Q: The target is a peptidyl-prolyl cis-trans isomerase from Enterobacteriaceae: MSNSPPSDGKRYQEEFAKQKGVILSQGAYSRIDSLGEGKINDDDIVTVTIKEMLTDGTVINDMAAEDKVLAQKLKTYPPIFLAAIRRLENHGTVTIVIPAERAYGAEGRPPKIPPGATMVYSVSIIDAVAATPSA

The starting binder is a nanobody, numbered sequentially along its chain: QVQLQESGGGLVQPGGSLRLSCAASGRISSNSQDSWFRQAPGKEREFVAVAIVILGLRFYADSVQGRFTVSRDDAKNTVYLQMNSLKPEDTAVYYCAIPESSLSGKGYEYWGQGTQVTVSS

How does it sit?

A: Its CDR2 lays Ile52, Ile54, Leu55, Leu57 and Phe59 across a largely hydrophobic surface that includes target Ile50, Met63, Leu70, Pro78 and Phe81. In CDR1, Gln33 hydrogen-bonds to target Gln72, while CDR3 meets target Ala71 and Thr76. All structures and outcomes here are model predictions, untested by experiment.

Q: The first step makes the swaps I28L, R58K and S101T. What happens?

A: Binder Ile28 has no stable contact, Arg58 lies near the similarly charged target Arg109, and Ser101 hydrogen-bonds to the backbone of target Ala71. The set is predicted to be neutral, so the start remains the parent, the best design so far. The charges separate, but binder residues 101 and 102 both lose their bonds to Ala71, perhaps cancelling any gain.

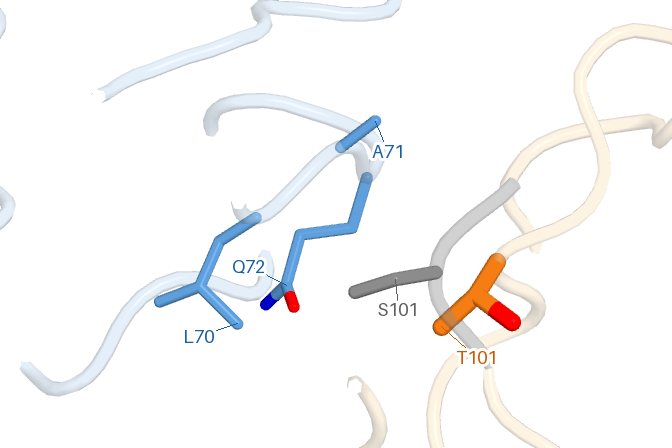
S101T beside target Leu70, Ala71 and Gln72, with the old side chain gray, the new orange and the target's residues blue. Each close-up shows one of several predicted models, with close polar atoms joined by dashes; the text follows the consensus of the predictions, so the two can differ.

Q: What about F59L, K106R and E109L?

A: Binder Phe59 rests against target Ile80, Phe81 and Ile98. In CDR3, Lys106 grazes target Ile45 and Glu109 meets target Thr76. This version ranks better and becomes the parent. Leu59 contacts target Pro78 and Phe81, Leu109 keeps the Thr76 contact, and Arg106 has no settled partner. Leucine may fit the hydrophobic patch more comfortably, though no swap is isolated.

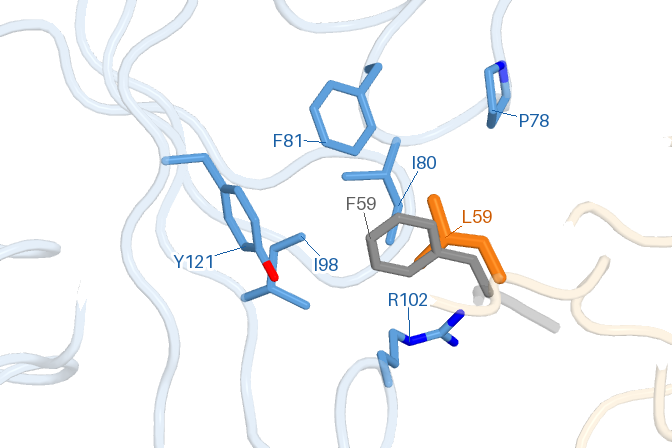
F59L among target Pro78, Ile80, Phe81 and Ile98.

Q: And Q33N with I54S?

A: Binder Gln33 touches target Leu70 and bonds to Gln72; Ile54 lies against target Met63 and Lys68. The pair is predicted to be strongly deleterious. Asn33 keeps the hydrogen bond but loses Leu70, and Ser54 only brushes the surface. Both shorter, polar side chains probably give up useful packing.

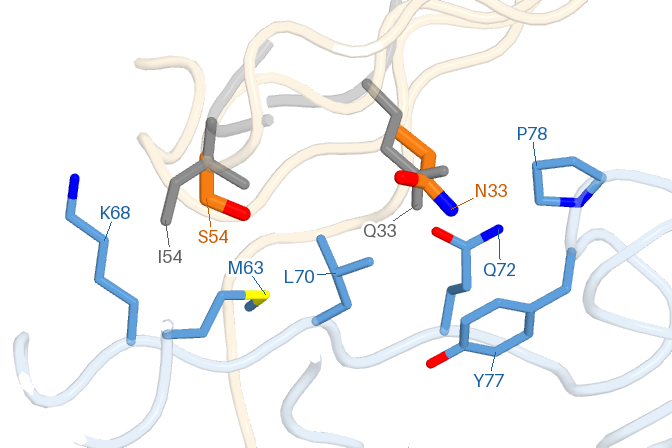
Q33N and I54S near target Met63, Lys68, Leu70 and Gln72.

Q: How do I52N, I54S and L55M fare?

A: Binder Ile52 contacts target Phe81, and Ile54 target Met63 and Lys68. Leu55 sits against target Ile50 and Asn61, its backbone bonding to target Asn61, Tyr104 and Arg109. The variant ranks far worse. It has no reliable placement, plausibly because two hydrophobic contacts turn polar at once.

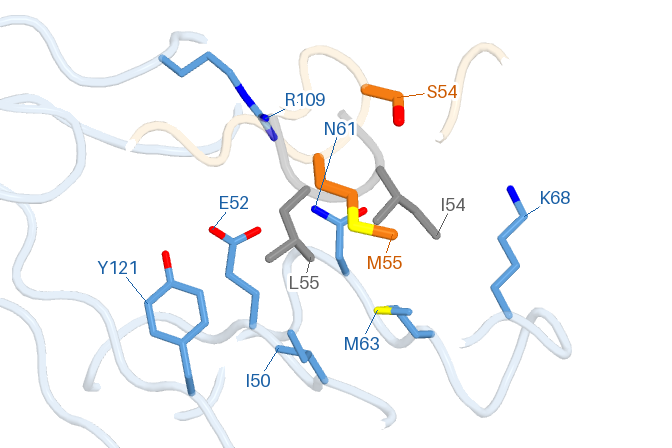
L55M and I54S overlaid on the parent's pose, near target Ile50, Asn61 and Met63.

Q: What comes of Q33Y, G56R and G105M?

A: Binder Gln33 bonds to target Gln72, Gly56 skims target Tyr104 and Arg109, and Gly105 skims target Ile45. These swaps are expected to reduce affinity sharply. Tyr33 touches Leu70 and Gln72 without the bond, Met105 adds little, and Arg56 presses against target Arg109, where charge repulsion is a likely cost.

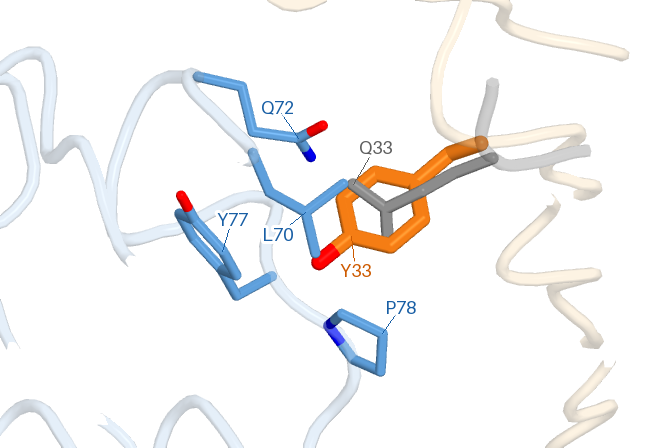
Q33Y beside target Leu70 and Gln72.

Q: And L55K, G56I and R58S, all in CDR2?

A: Binder Leu55 lies on target Ile50 and Asn61, Gly56 is near target Tyr104, and Arg58 grazes target Arg102 and Ala103. The combination is predicted to be severely damaging. No dependable pose emerges, so contacts cannot explain it, but a charge replacing leucine or a branched residue replacing flexible glycine could disrupt the loop.

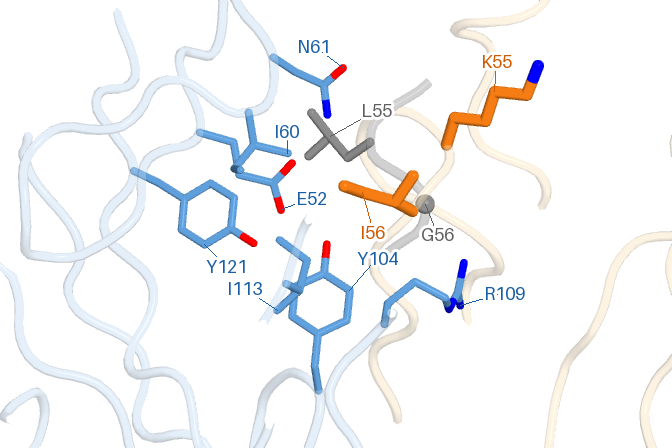
G56I and L55K near target Glu52, Asn61, Tyr104 and Arg109.

Q: What if L59F and R106K restore two starting residues?

A: Binder Leu59 touches target Pro78 and Phe81, while Arg106 holds nothing steadily. The reversal ranks far worse. Phe59 leaves Pro78 for target Ile80, Ile98 and Arg102; binder Phe47 also loses Pro78, and Leu55 its bond to target Asn61. The larger ring may unsettle neighbouring contacts.

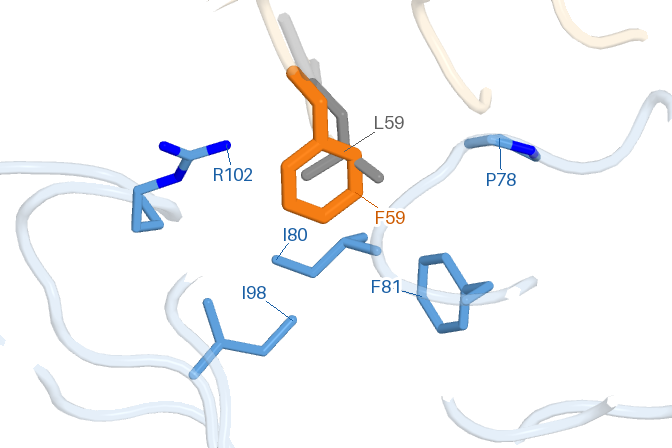
L59F among target Pro78, Ile80, Phe81 and Ile98.

Q: What do Q33L and G105S do?

A: Binder Gln33 touches target Leu70 and bonds to Gln72, whereas Gly105 makes only glancing contacts. This step is expected to enhance affinity, and both swaps carry forward. Leu33 spans target Leu70, Gln72 and Pro78, and binder Leu55 gains target Glu52 and Tyr121. Since Ser105 has no lasting contact, the likelier explanation is that nonpolar packing at 33 outweighs the lost hydrogen bond.

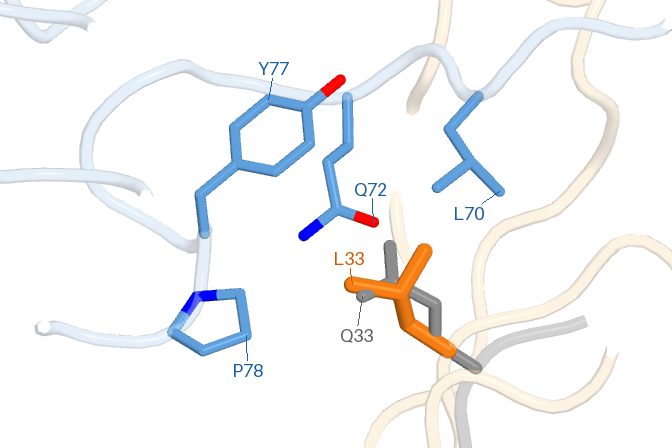
Q33L beside target Leu70, Gln72 and Pro78.

Q: How about L55W, R106V and G107M?

A: Binder Leu55 nestles among target Ile50, Glu52, Asn61 and Tyr121; Arg106 and Gly107 brush target Ile45. The change is expected to hurt greatly. Trp55 adds target Met63 and Met107 forms a backbone bond with target Ala71, but the binder shifts, and its Leu33 and Ile52 lose packing. Extra bulk may gain local contacts at the expense of the overall fit.

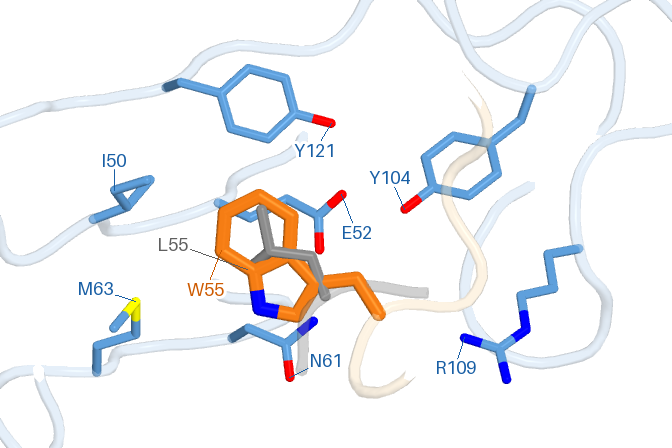
L55W among target Ile50, Glu52, Asn61, Met63 and Tyr121.

Q: And N31T, L57V and S102V?

A: Binder Leu57 contacts target Phe81, Ala103, Tyr104 and Tyr121, while Asn31 and Ser102 graze target Val69. The result ranks far worse than the parent. Val57 keeps only the tyrosines, and the other new residues touch little. Valine is probably too short to fill this aromatic pocket.

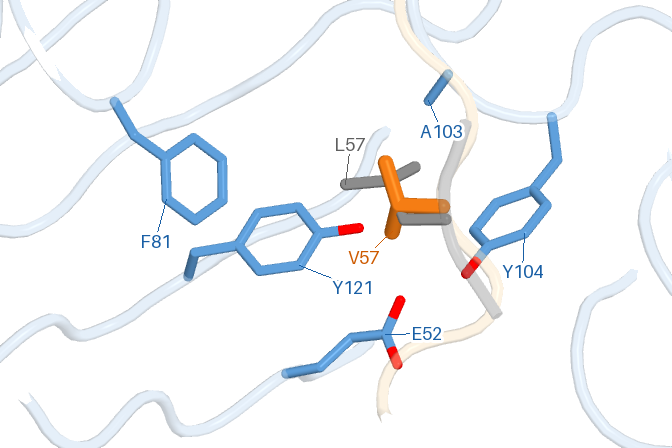
L57V among target Phe81, Ala103, Tyr104 and Tyr121.

Q: What follows from S102F, G107Y and L109S in CDR3?

A: Binder Ser102 and Gly107 touch the target lightly, and Leu109 rests on target Gln72 and Thr76. Together the swaps are predicted to be deleterious. Ser109 loses that packing, and neither new aromatic ring finds a firm contact that might compensate.

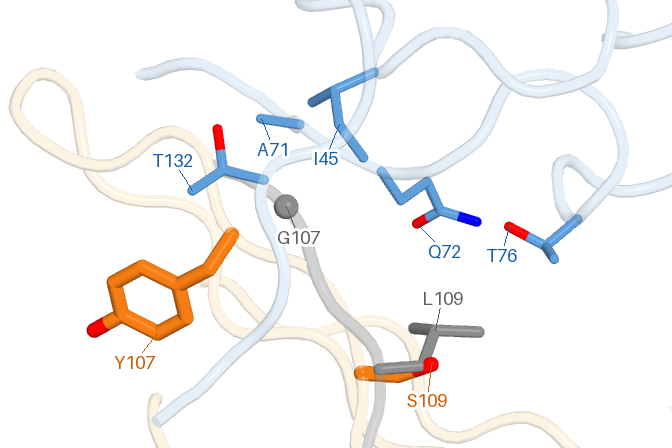
G107Y and L109S near target Ala71, Gln72, Thr76 and Thr132.

Q: What about L59V with L109F?

A: Binder Leu59 meets target Pro78 and Phe81, and Leu109 target Gln72 and Thr76. This pair ranks worse. Phe109 keeps the same partners, but Val59 trades Phe81 for target Ile80, and binder Leu55 loses target Tyr121. The shorter reach at 59 may be responsible.

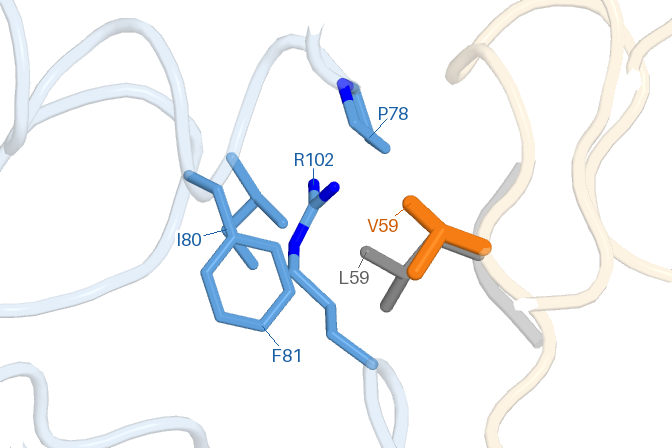
L59V beside target Pro78, Ile80 and Phe81.

Q: And L59F with G107A?

A: Binder Leu59 again starts on target Pro78 and Phe81, with Gly107 skimming target Ile45. The step is predicted to be highly damaging. Ala107 settles against Ile45, but Phe59 leaves Pro78, as does binder Phe47, and Leu57 loses target Phe81. Phenylalanine has now fared badly with different companion swaps, which suggests that the ring is the problem.

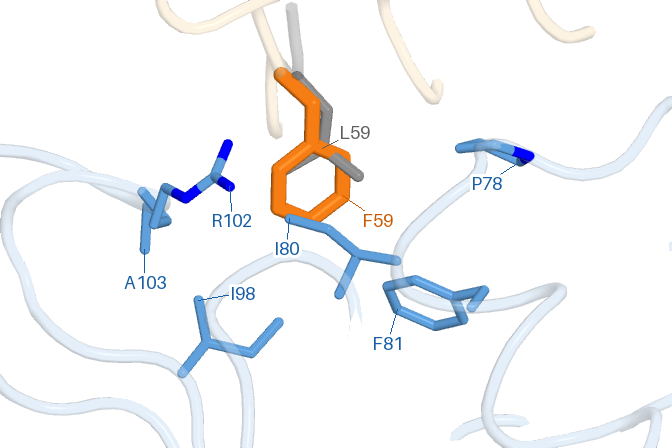
L59F near target Pro78, Ile80, Phe81 and Ile98.

Q: How do S104R, R106K and L109E compare with the parent?

A: Binder Ser104 has no regular partner, Arg106 grazes target Ile45, and Leu109 lies on target Gln72 and Thr76. These swaps are expected to reduce affinity. Glu109 only skims target Lys73 and Thr76, and the new basic residues add little. Although binder Ser101 regains its bond to target Ala71, the lost packing at 109 plausibly matters more.

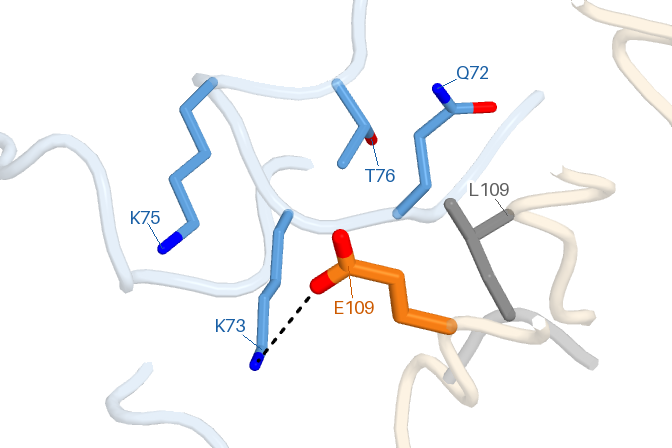
L109E near target Gln72, Lys73 and Thr76.

Q: What happens with N31F, L33S and R58E?

A: Binder Leu33 covers target Leu70, Gln72 and Pro78; Asn31 brushes target Val69, and Arg58 target Arg102. The variant ranks far worse. Ser33 scarcely reaches Gln72, Phe31 finds no partner, and Glu58 forms no salt bridge with Arg102. Losing the leucine's packing seems the main cost.

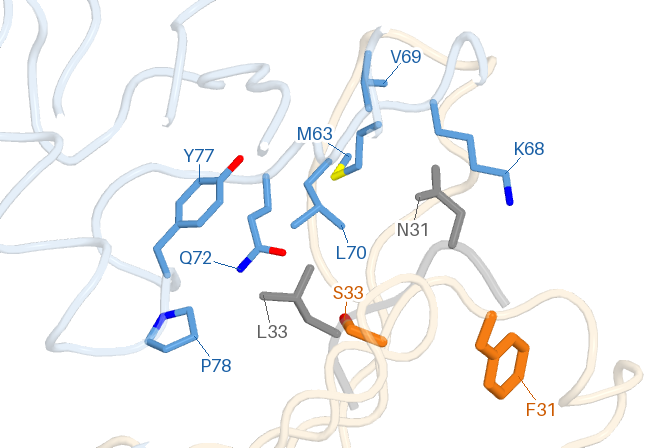
L33S and N31F near target Val69, Leu70, Gln72 and Pro78.

Q: And L55P, L103S and Y108K?

A: Binder Leu55 makes backbone bonds to target Asn61, Tyr104 and Arg109. Leu103 has no stable contact, and Tyr108 grazes the target's C-terminal tail. The set is expected to hurt. Pro55 retains most of the packing but none of those bonds, while Ser103 and Lys108 hold nothing. Proline lacks an amide hydrogen and constrains the backbone, which may explain the loss.

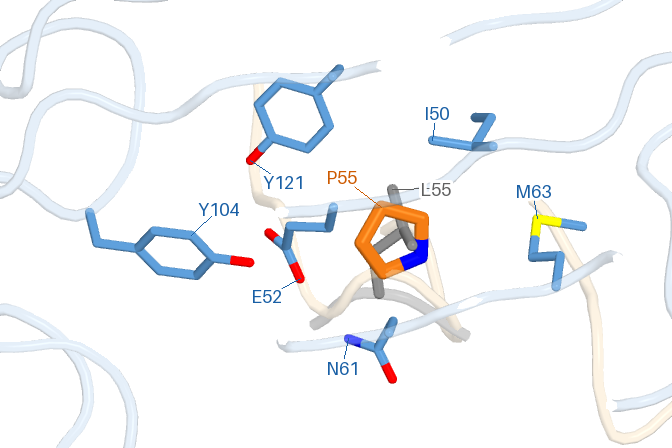
L55P among target Ile50, Asn61, Tyr104 and Tyr121.

Q: What of L33D, R106L and G107K?

A: Binder Leu33 sits on target Leu70, Gln72 and Pro78, with Arg106 and Gly107 lightly touching target Ile45. This is predicted to be strongly deleterious. The binder's placement becomes uncertain, leaving no contacts to interpret, though burying aspartate against a mostly nonpolar patch would probably be costly.

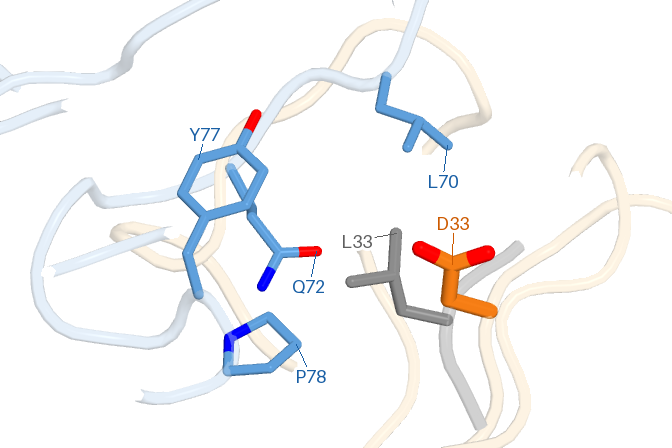
L33D overlaid on the parent's pose, beside target Leu70, Gln72 and Pro78.

Q: How do P99F, S101T and S105G fare?

A: In CDR3, Pro99 and Ser101 just reach target Ala71, Pro99 also grazes Gln72, and Ser105 has no fixed partner. The step is predicted to be beneficial and gives the new parent. Phe99 lies against target Gln72 and Thr76; Thr101 meets target Val69 and Leu70 and bonds to the Ala71 backbone. These gains apparently outweigh binder Leu33 and Leu109 losing Gln72, and Leu55 losing target Tyr121. S101T was also in a neutral set earlier, so its value may depend on its neighbours.

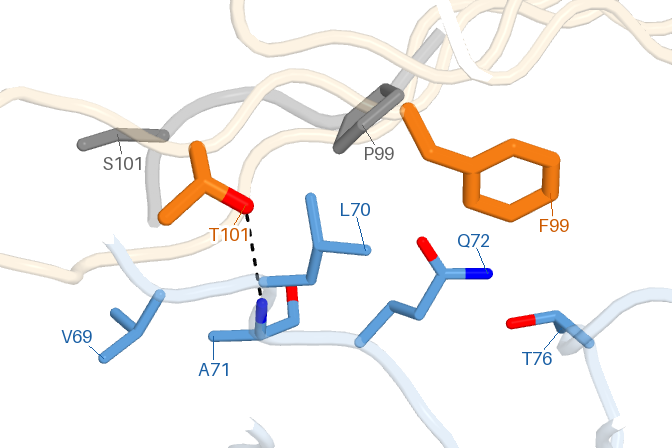
S101T and P99F along target Val69, Leu70, Ala71, Gln72 and Thr76.

Q: Which design is best overall?

A: This latest parent, which carries Q33L, F59L, P99F, S101T, K106R and E109L. It ranks far better than the start, and its interface is confidently predicted.

Its sequence is: QVQLQESGGGLVQPGGSLRLSCAASGRISSNSLDSWFRQAPGKEREFVAVAIVILGLRLYADSVQGRFTVSRDDAKNTVYLQMNSLKPEDTAVYYCAIFETSLSGRGYLYWGQGTQVTVSS

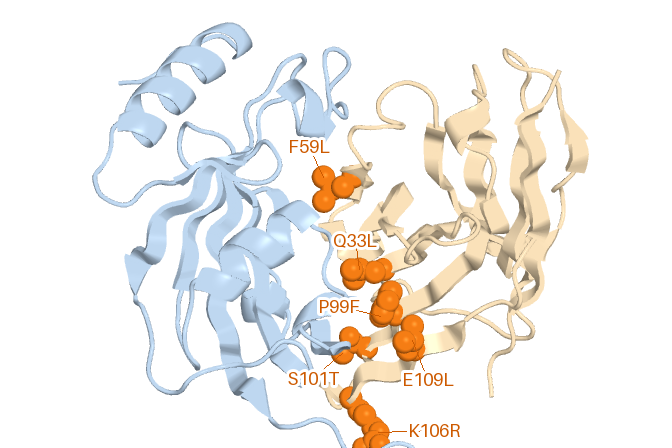
The final complex, with the target pale blue, the binder pale orange and side chains that differ from the start as orange spheres.

Q: What does this target want from a binder?

A: The predictions favor closely fitted aliphatic side chains in CDR2: Ile52, Leu57 and Leu59 around target Phe81, Ile54 on target Met63, and Leu55 on target Ile50 with its backbone free to hydrogen-bond. Around that core, they favor leucine at binder 33 against target Leu70 and Pro78, hydrophobic residues at 99 and 109 near target Thr76, and, alongside Phe99, threonine at 101 by the target's Ala71 strand.

They disfavor small polar residues at binder 33, 52 and 54, serine or glutamate at 109, valine at 57 or 59, phenylalanine at 59, tryptophan, proline or lysine at 55, and a positive charge at 56 beside target Arg109. Because the swaps come in groups, each of these preferences is an inference.